# Changing a minibinder's contacts with a phosphotransferase family protein

The target is a phosphotransferase family protein from Cellvibrionaceae, possibly a single domain of it. The site consists mostly of loops and strands, where an apolar patch is bordered by charged side chains.

Target sequence: MAEQNILQAILAGWRDWPLPLDAPPKVLGPIPGGRTNRNIQLQVPGSTRSIILRINNPRGRHLGIDRDDEAQIVHTAALAGITPEPIYRDPAHRFALLPYVQARTWNPADMANPEQRKRLLALLQRVRRLSPATGRRSYLRYLQQYWTQLESSAAIDAQLRDRWHHFLPRLEAFDQGDWPAELTHHDLIAENILDTGSQLYLIDWEYAALGHADIDRWCIDPQLVTEPFIHELAQWTNDLWEAVLRLLKSQNSKG

Starting binder, 63 residues: MSEAERRLREILEKNSIYLRRFADYLFPGDPEESFRRLVKYALRFAGSLTREEVKEIVREVLF

The two are predicted to dock like this:
């Protein structure tokens, strides 16, 4: 019920979008997948092409998403041909309209395939050369904001608290380290790779930042990682993100 | 330049990236359909402008 109301409220505003539409786009159906946002396929009357309505999770900042940074990063990557440019971004970040790319979505077998991996690694070399006008990620502040949410909601047991306090000084030292800050996707899973046959696109840049590029290597194959701390950083990031996601879901079900 | 024309140009210039991106994506290889849709959008803000004046402004600002 609430999901249908949100969708209809967004579509009811179609006349206010600065887009040359004659009628509200027609809903073709949900696009499966995604753990935080809703993707809905739309058809514009008079066109043979589809678009995607991405309804943004309103609690995205709690999950570490910065939609202003995402917009800058996606624009920079789109100019380089690395990702499709969004058709429209809602100024309040409630949703975006994205192109429906004619492509095959990768699966884990592609990620394990040596020839496919070569293509992805070459693409990542291009990604790391991009210089979006965003700040360097402080992994300390990034993980602390997850921790603070969990702590404020009594979602931490004594064992986890002890492990965090042991980890925290090493995280502080890493965050102060002199490693090169490079554009890093931070969510490089097969489902975020689109393959047209002739080129690859990376999509879903909502966790991207200027960070440590080994995070993306870790996503492909942990054996590619050159900085040993990245194994622990990546695991803590995933664990805290999952815990925050569970916390947010429990808060919604209580409303 | 009239106030109506100034206002329409401002709206089209402010939104030109989205207007062109949308039309180019949805109507590839169909410049007549793209133009028709962009004119129809602009007519919403025409005020006292005639249809032909609106068409000319669309050509100048978006093309």
């Amino acid at each position: 019920m609430a999901e249908q109301n949100i969708l209809q409220a967004i579509l009811a505003g179609w006349r206010d979008w600065p887009l040359p539409l004659d009628a509200p786009p027609k809903v073709l159906g949900p696009i499966p997948g995604g753990r935080t946002n809703r993707n809905i396929q739309l058809q514009v009357p008079g066109s043979t092409r589809s678009i995607i309505l991405r309804i943004n999770n309103p609690r995205g900042r709690h999950l570490g998403i910065d939609r202003d940074d995402e917009a800058q990063i996606v624009h920079t990557a789109a100019l380089a041909g690395i990702t499709p440019e969004p058709i429209y971004r809602d100024p309040a970040h409630r949703f975006a309209l994205l192109p429906y790319v004619q492509a095959r979505t990768w699966n884990p077998a592609d990620m394990a395939n040596p020839e496919q991996r070569k293509r992805l690694l070459a693409l990542l070399q291009r990604v790391r050369r991009l210089s979006p006008a965003t700040g360097r990620r402080s992994y300390l502040r990034y993980l602390q904001q997850y921790w603070t949410q969990l702590e404020s909601s009594a979602a931490i047991d004594a064992q986890l608290r002890d492990r965090w306090h042991h980890f925290l000084p090493r995280l502080e030292a890493f965050d102060q380290g002199d490693w090169p800050a490079e554009l890093t996707h931070h969510d490089l899973i097969a489902e975020n790779i689109l393959d047209t046959g002739s080129q690859l696109y990376l999509i879903d840049w909502e966790y991207a930042a200027l960070g440590h590029a080994d995070i993306d290597r870790w996503c492909i194959d942990p054996q590619l990682v050159t900085e040993p701390f990245i194994h622990e950083l990546a695991q803590w990031t995933n664990d805290l993100w999952e815990a925050v996601l569970r916390l947010l879901k429990s808060q919604n079900s209580k409303g | 330049m009239s106030e109506a024309e100034r206002r329409l140009r401002e709206i089209l210039e402010k939104n030109s990236i989205y207007l062109r991106r949308f039309a180019d994506y949805l109507f590839p290889g169909d410049p007549e359909e793209s133009f028709r849709r962009l004119v129809k959008y602009a007519l919403r803000f025409a005020g006292s402008l005639t249809r032909e004046e609106v068409k000319e402004i669309v050509r100048e600002v978006l093309f």

The binder's first helix lies across target Leu19, Pro20, Val44 and Ile87, reaching Arg49 and Glu85. Its second helix faces the target stretch from Arg15 to Asp22.

All structures and binding effects here are computed; none of these binders has been made or tested. Each variant is built on, and compared with, the best design so far, called the parent.

## Tyr18Trp + Pro28Glu

Binder Tyr18 rests against target Ile87 and Tyr88 and hydrogen-bonds to the Arg89 backbone. Pro28, in the loop after the binder's first helix, touches target Arg49.

The pair is predicted to improve binding and is carried forward. Trp18 trades the hydrogen bond for packing against target Arg89, while Glu28 forms a salt bridge with target Arg49. Charge pairing may help, though neither change is isolated.

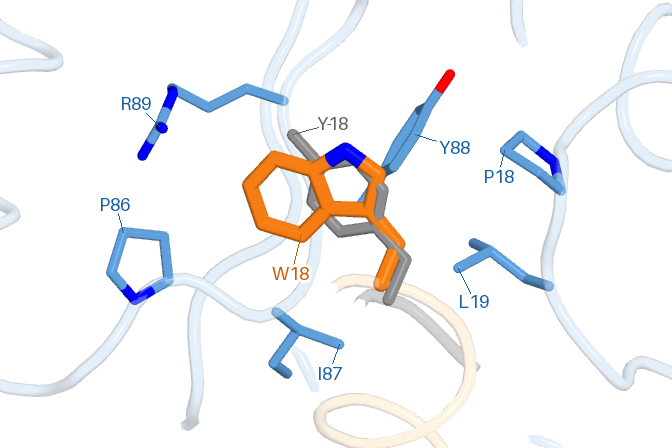
Tyr18Trp near target Ile87, Tyr88 and Arg89, with the old side chain gray, the new one orange and target residues blue. The close-ups each come from a single predicted structure, whose polar contacts are dashed; only those that persist from model to model count as bonds in the text.

## Arg21Met + Arg36Val

Both binder arginines form salt bridges: first-helix Arg21 with target Glu85, and second-helix Arg36 with target Asp22. Arg21 also hydrogen-bonds to the target's Pro86 backbone.

This variant is expected to be a much weaker binder. It cannot be placed reliably on the target, but losing both charge pairs is a plausible cause.

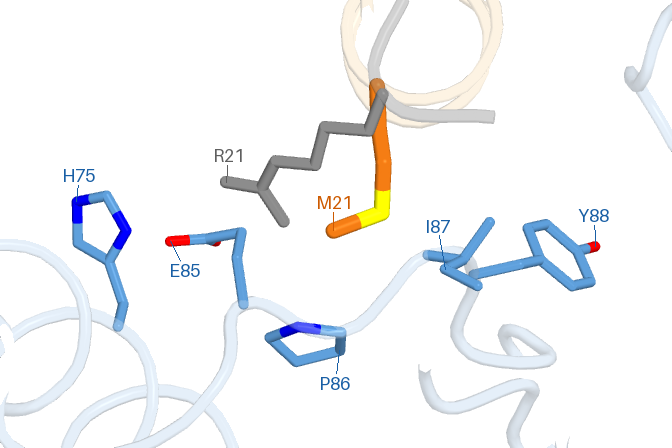
Arg21Met overlaid on the parent's pose, near target Glu85 and Pro86.

## Phe22Asn + Phe27Leu

In the binder's first helix, Phe22 sits among target Leu19, Pro20, Leu21, Val44 and Ile87, and Phe27 meets target Ser47.

The changes are predicted to be strongly deleterious. Asn22 hydrogen-bonds to the backbones of target Pro18 and Ile87 but covers less of the patch, and Leu27 contacts target Pro20. Those bonds may not repay the cost of stripping water from an amide.

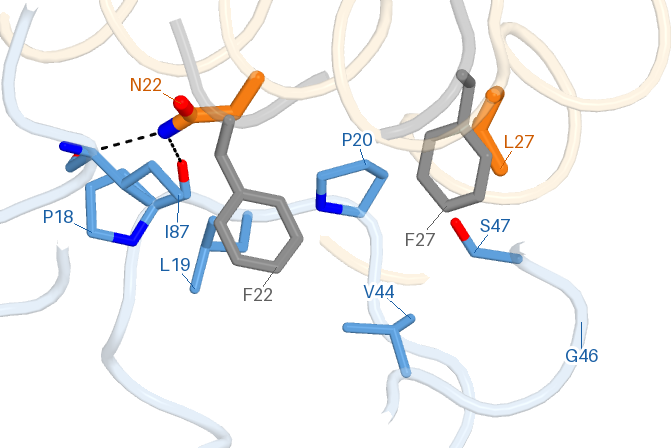
Phe22Asn + Phe27Leu beside target Pro18, Pro20, Ser47 and Ile87.

## Arg21Ile + Phe22Trp

Binder Arg21 pairs with target Glu85, while neighboring Phe22 covers the apolar patch.

Replacing both is predicted to destabilize the complex greatly. Ile21 only grazes target Glu85, Trp22 reaches just target Leu19 and Ile87, and binder Tyr25 loses target Ile51 and Ile87. The salt bridge is gone, and the bulky indole may disturb nearby packing.

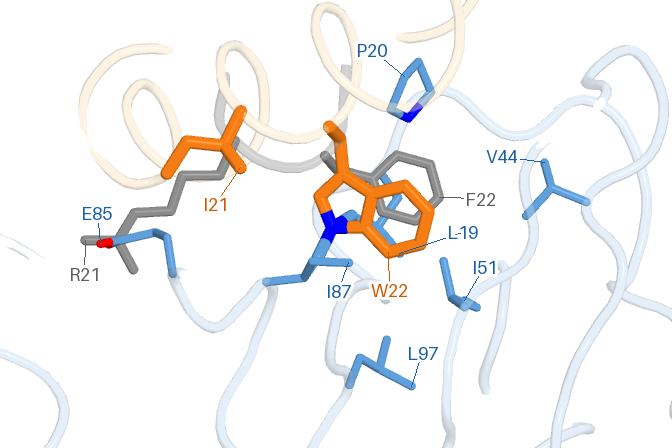
Arg21Ile + Phe22Trp with target Leu19, Ile51, Glu85 and Ile87.

## Arg37Gln + Lys40Glu

From the binder's second helix, Arg37 and Lys40 both form salt bridges with target Asp22. Arg37 also hydrogen-bonds to the target's Pro45 backbone.

The combination is predicted to impair binding severely. Gln37 merely brushes target Pro20, and Glu40 finds no lasting partner. Swapping two positive groups for a neutral and a negative one probably makes this face a poor match for the aspartate.

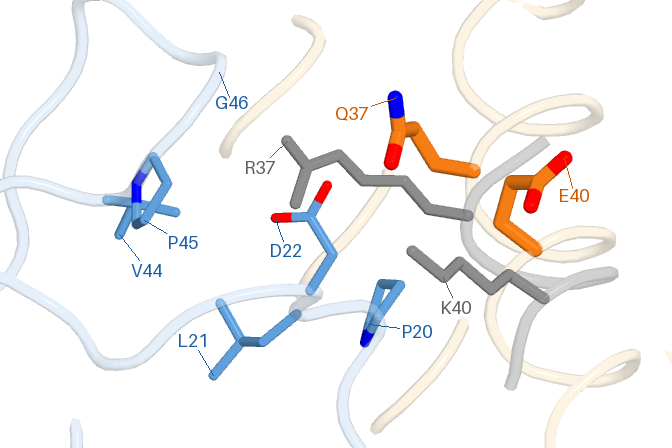
Arg37Gln + Lys40Glu near target Pro20, Asp22 and Pro45.

## Trp18Tyr + Phe22Gly

Binder Trp18 lies along target Ile87, Tyr88 and Arg89, and Phe22 spans the patch around target Leu19 and Val44.

This variant is expected to be a stronger binder and becomes the parent. Tyr18 regains its bond to the target's Arg89 backbone. Gly22 makes little contact, but binder Phe27 now reaches target Pro20, and binder Glu28 exchanges its salt bridge for a hydrogen bond to target Thr48. The contacts do not readily explain the gain; perhaps removing the ring lets the helix settle differently.

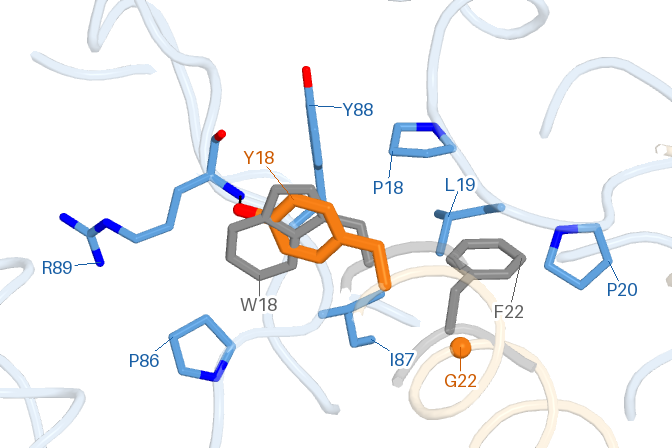
Trp18Tyr + Phe22Gly with target Leu19, Pro20, Ile87 and Arg89.

## Leu19Val + Arg44Tyr

The binder's first-helix Leu19 touches target Pro18 and Leu19. Its second-helix Arg44 lies against target Arg15, despite their like charges, and hydrogen-bonds to that residue's backbone.

Together the changes are predicted to be highly deleterious, and no dependable pose emerges. Valine is shorter and less suited to helices than leucine, and tyrosine may fail to replace the backbone bond.

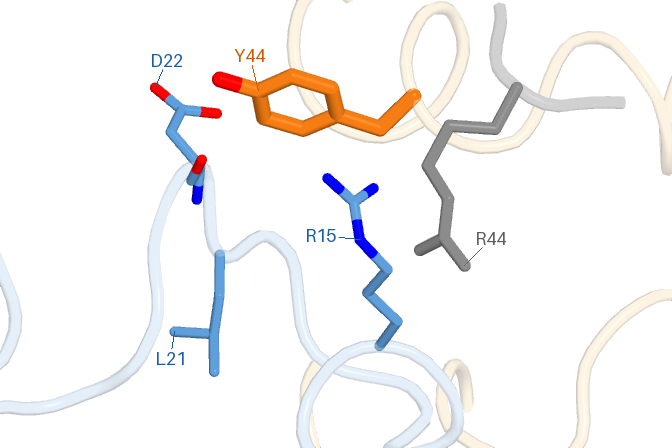
Arg44Tyr overlaid on the parent's pose, near target Arg15 and Asp22.

## Tyr18Trp + Arg44Tyr

Binder Tyr18 and Arg44 each hydrogen-bond to the target backbone, at Arg89 and Arg15 respectively.

A much weaker binder is expected. Both new rings pack against the target, but neither keeps its predecessor's hydrogen bond. Trp18 appeared in an earlier parent, whereas both variants with Tyr44 fare badly, so suspicion falls on position 44, without proof.

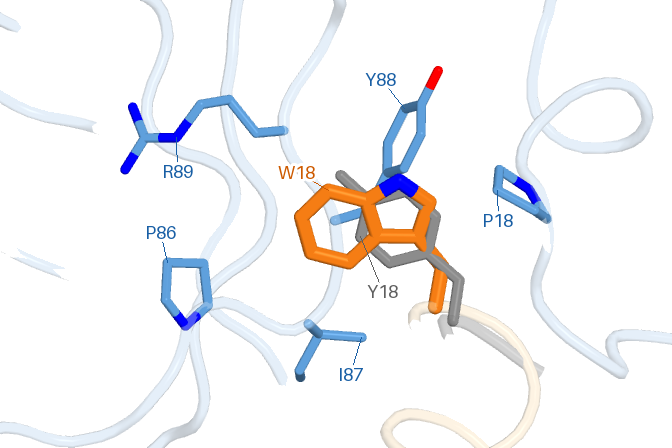
Tyr18Trp beside target Pro18, Ile87, Tyr88 and Arg89.

## Arg21Tyr + Tyr25Ile

Binder Arg21 pairs with target Glu85. One helical turn later, Tyr25 nestles among target Arg49, Ile51, Ile87 and Pro99 and hydrogen-bonds to the Ser50 and Tyr100 backbones.

These changes are predicted to destabilize the complex. Tyr21 bonds to the target's Glu85 backbone but offers no charge. Ile25 keeps only a main-chain bond to target Arg49 and contact with target Ile87, probably because it lacks tyrosine's reach and hydroxyl.

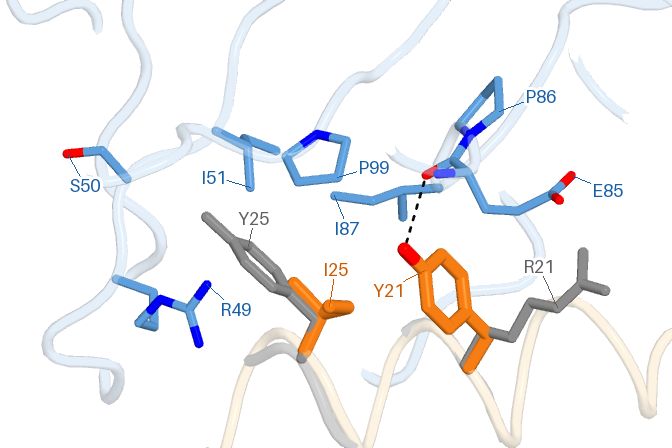
Arg21Tyr + Tyr25Ile among target Arg49, Ile51, Glu85 and Pro99.

## Leu26Ile + Leu38Met

Leu26, late in the binder's first helix, contacts target Val44 and Ser47. Leu38, in its second, touches target Pro20.

The pair is predicted to impair binding. Ile26 keeps its main-chain bond to target Ser47 but no longer packs there, while Met38 still meets target Pro20. Such small differences leave the cause unclear.

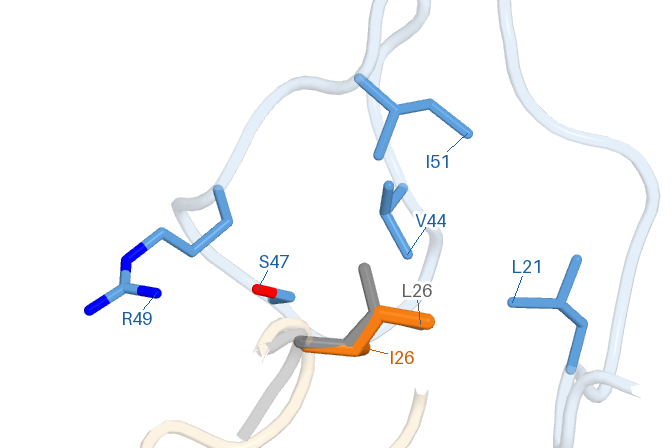
Leu26Ile near target Val44 and Ser47.

## Leu19Phe + Gly22Phe

Binder Leu19 rests on target Pro18 and Leu19, while binder Gly22 only skims the apolar patch.

Adding both rings is predicted to destabilize the complex substantially. They reach more of the patch, yet binder Tyr18 loses its bond to target Arg89, and binder Phe27 leaves target Pro20. Two large groups a turn apart may crowd the interface.

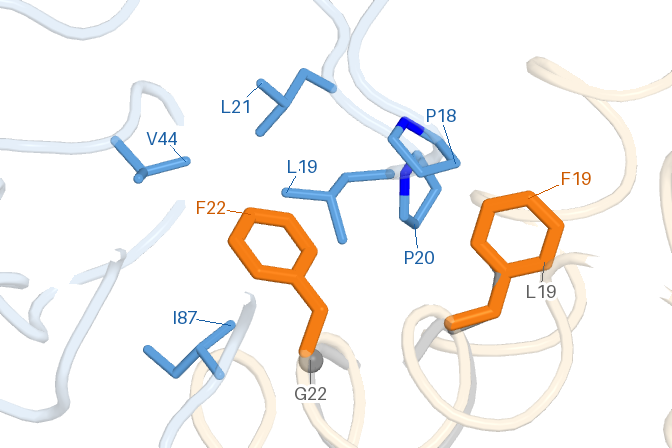
Leu19Phe + Gly22Phe with target Pro18, Leu19, Pro20 and Ile87.

## Phe27Glu + Arg44Gln

Binder Phe27 covers target Pro20, and binder Arg44 holds the target's Arg15 backbone.

The result is expected to be a far weaker binder, and its placement is too uncertain to assign contacts. Glutamate is probably a poor partner for the proline ring, and glutamine may be too short to reach the backbone.

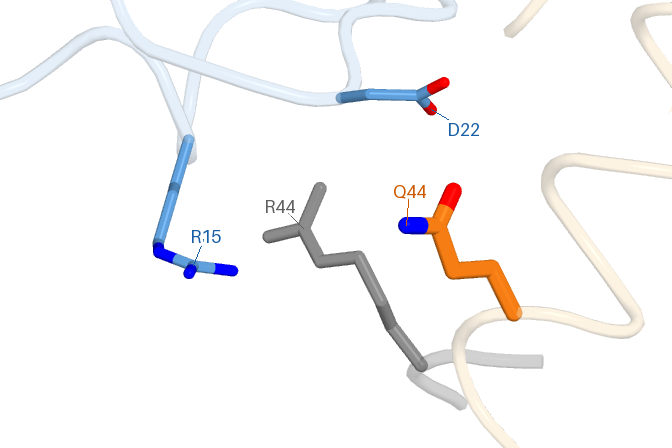
Arg44Gln overlaid on the parent's pose, with target Arg15 and Asp22.

## Glu28Pro + Leu38Tyr

Binder Glu28 hydrogen-bonds to target Thr48 and leans on Arg49, while binder Leu38 meets target Pro20.

This combination is predicted to be deleterious. Both new residues keep those packing partners, but the bond to target Thr48 disappears, as does binder Tyr18's bond to target Arg89. These losses may outweigh a regained salt bridge between binder Arg36 and target Asp22.

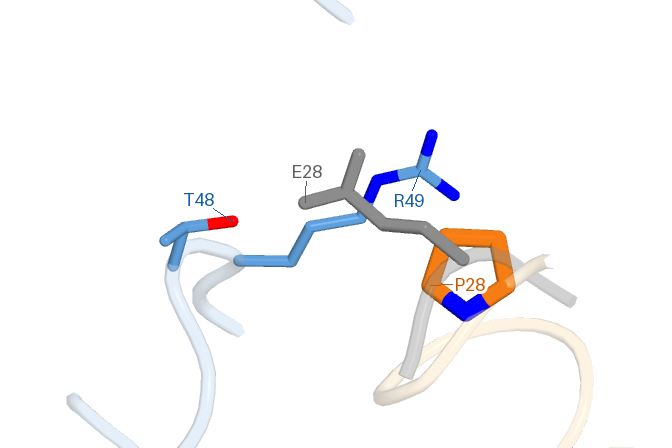
Glu28Pro beside target Thr48 and Arg49.

## Leu26Phe + Glu28Asp

Binder Leu26 touches target Val44 and Ser47, and binder Glu28 contacts target Thr48 and Arg49.

The changes are predicted to stabilize the complex, and both are kept. Phe26 reaches target Leu19, Pro20, Leu21, Val44 and Ile87, the residues once covered by binder Phe22. Asp28 forms a salt bridge with target Arg49. Broader apolar packing and charge pairing may both contribute.

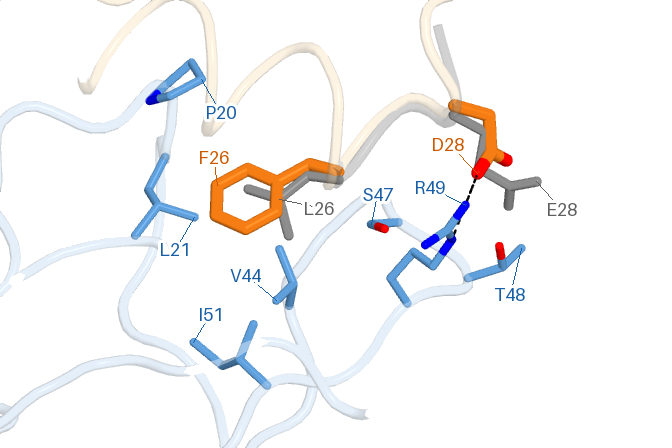
Leu26Phe + Glu28Asp with target Pro20, Leu21, Val44 and Arg49.

## Phe26Leu + Phe63Gly

Binder Phe26 spreads over the apolar patch, whereas Phe63, at the binder's C terminus, has no persistent target contact.

This pair is predicted to impair binding. Leu26 reaches only target Val44 and Ser47, and binder Phe27 loses target Pro20. That supports a role for the ring at position 26, although Gly63 could also affect the binder's own fold.

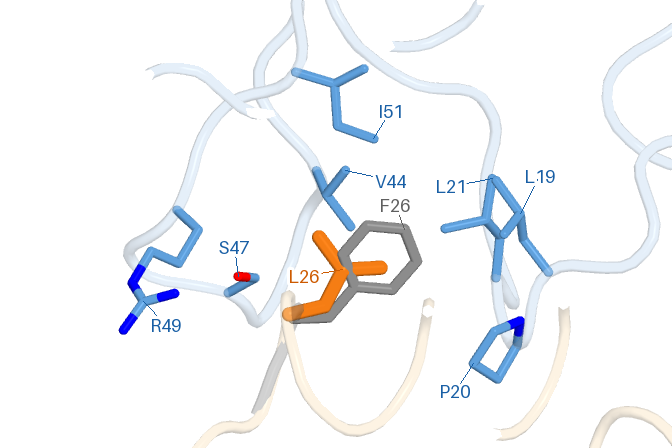
Phe26Leu near target Leu19, Pro20, Val44 and Ser47.

## The resulting design

The best design carries Phe22Gly + Leu26Phe + Pro28Asp and is expected to be a much stronger binder than the starting one.

Final sequence: MSEAERRLREILEKNSIYLRRGADYFFDGDPEESFRRLVKYALRFAGSLTREEVKEIVREVLF

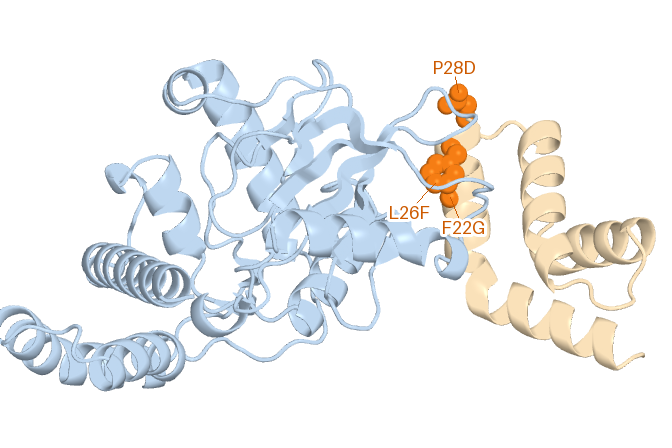
The whole final complex, with the target pale blue, the binder pale orange and side chains that differ from the start as orange spheres.

## What this target wants from a binder

The predictions favor an aromatic center on the binder's first helix. Phe26 covers the apolar patch, with glycine a turn away at position 22, and Phe27 meets target Pro20. Binder Tyr18 and Tyr25 combine packing with hydrogen bonds to the target backbone, while leucines at binder positions 19 and 38 add compact apolar contacts.

Around that center, they favor complementary charges: binder Arg21 for target Glu85, binder Arg37 and Lys40 for target Asp22, and an acidic binder residue 28 for target Arg49. Arginine also appears preferred at binder position 44, where it bonds to the target's Arg15 backbone despite the like charge.

The predictions argue against removing those charges, putting polar groups on the apolar patch, shortening binder Tyr25 or crowding binder positions 19 and 22 with rings. Because every variant combines two changes, each single-position preference remains an inference.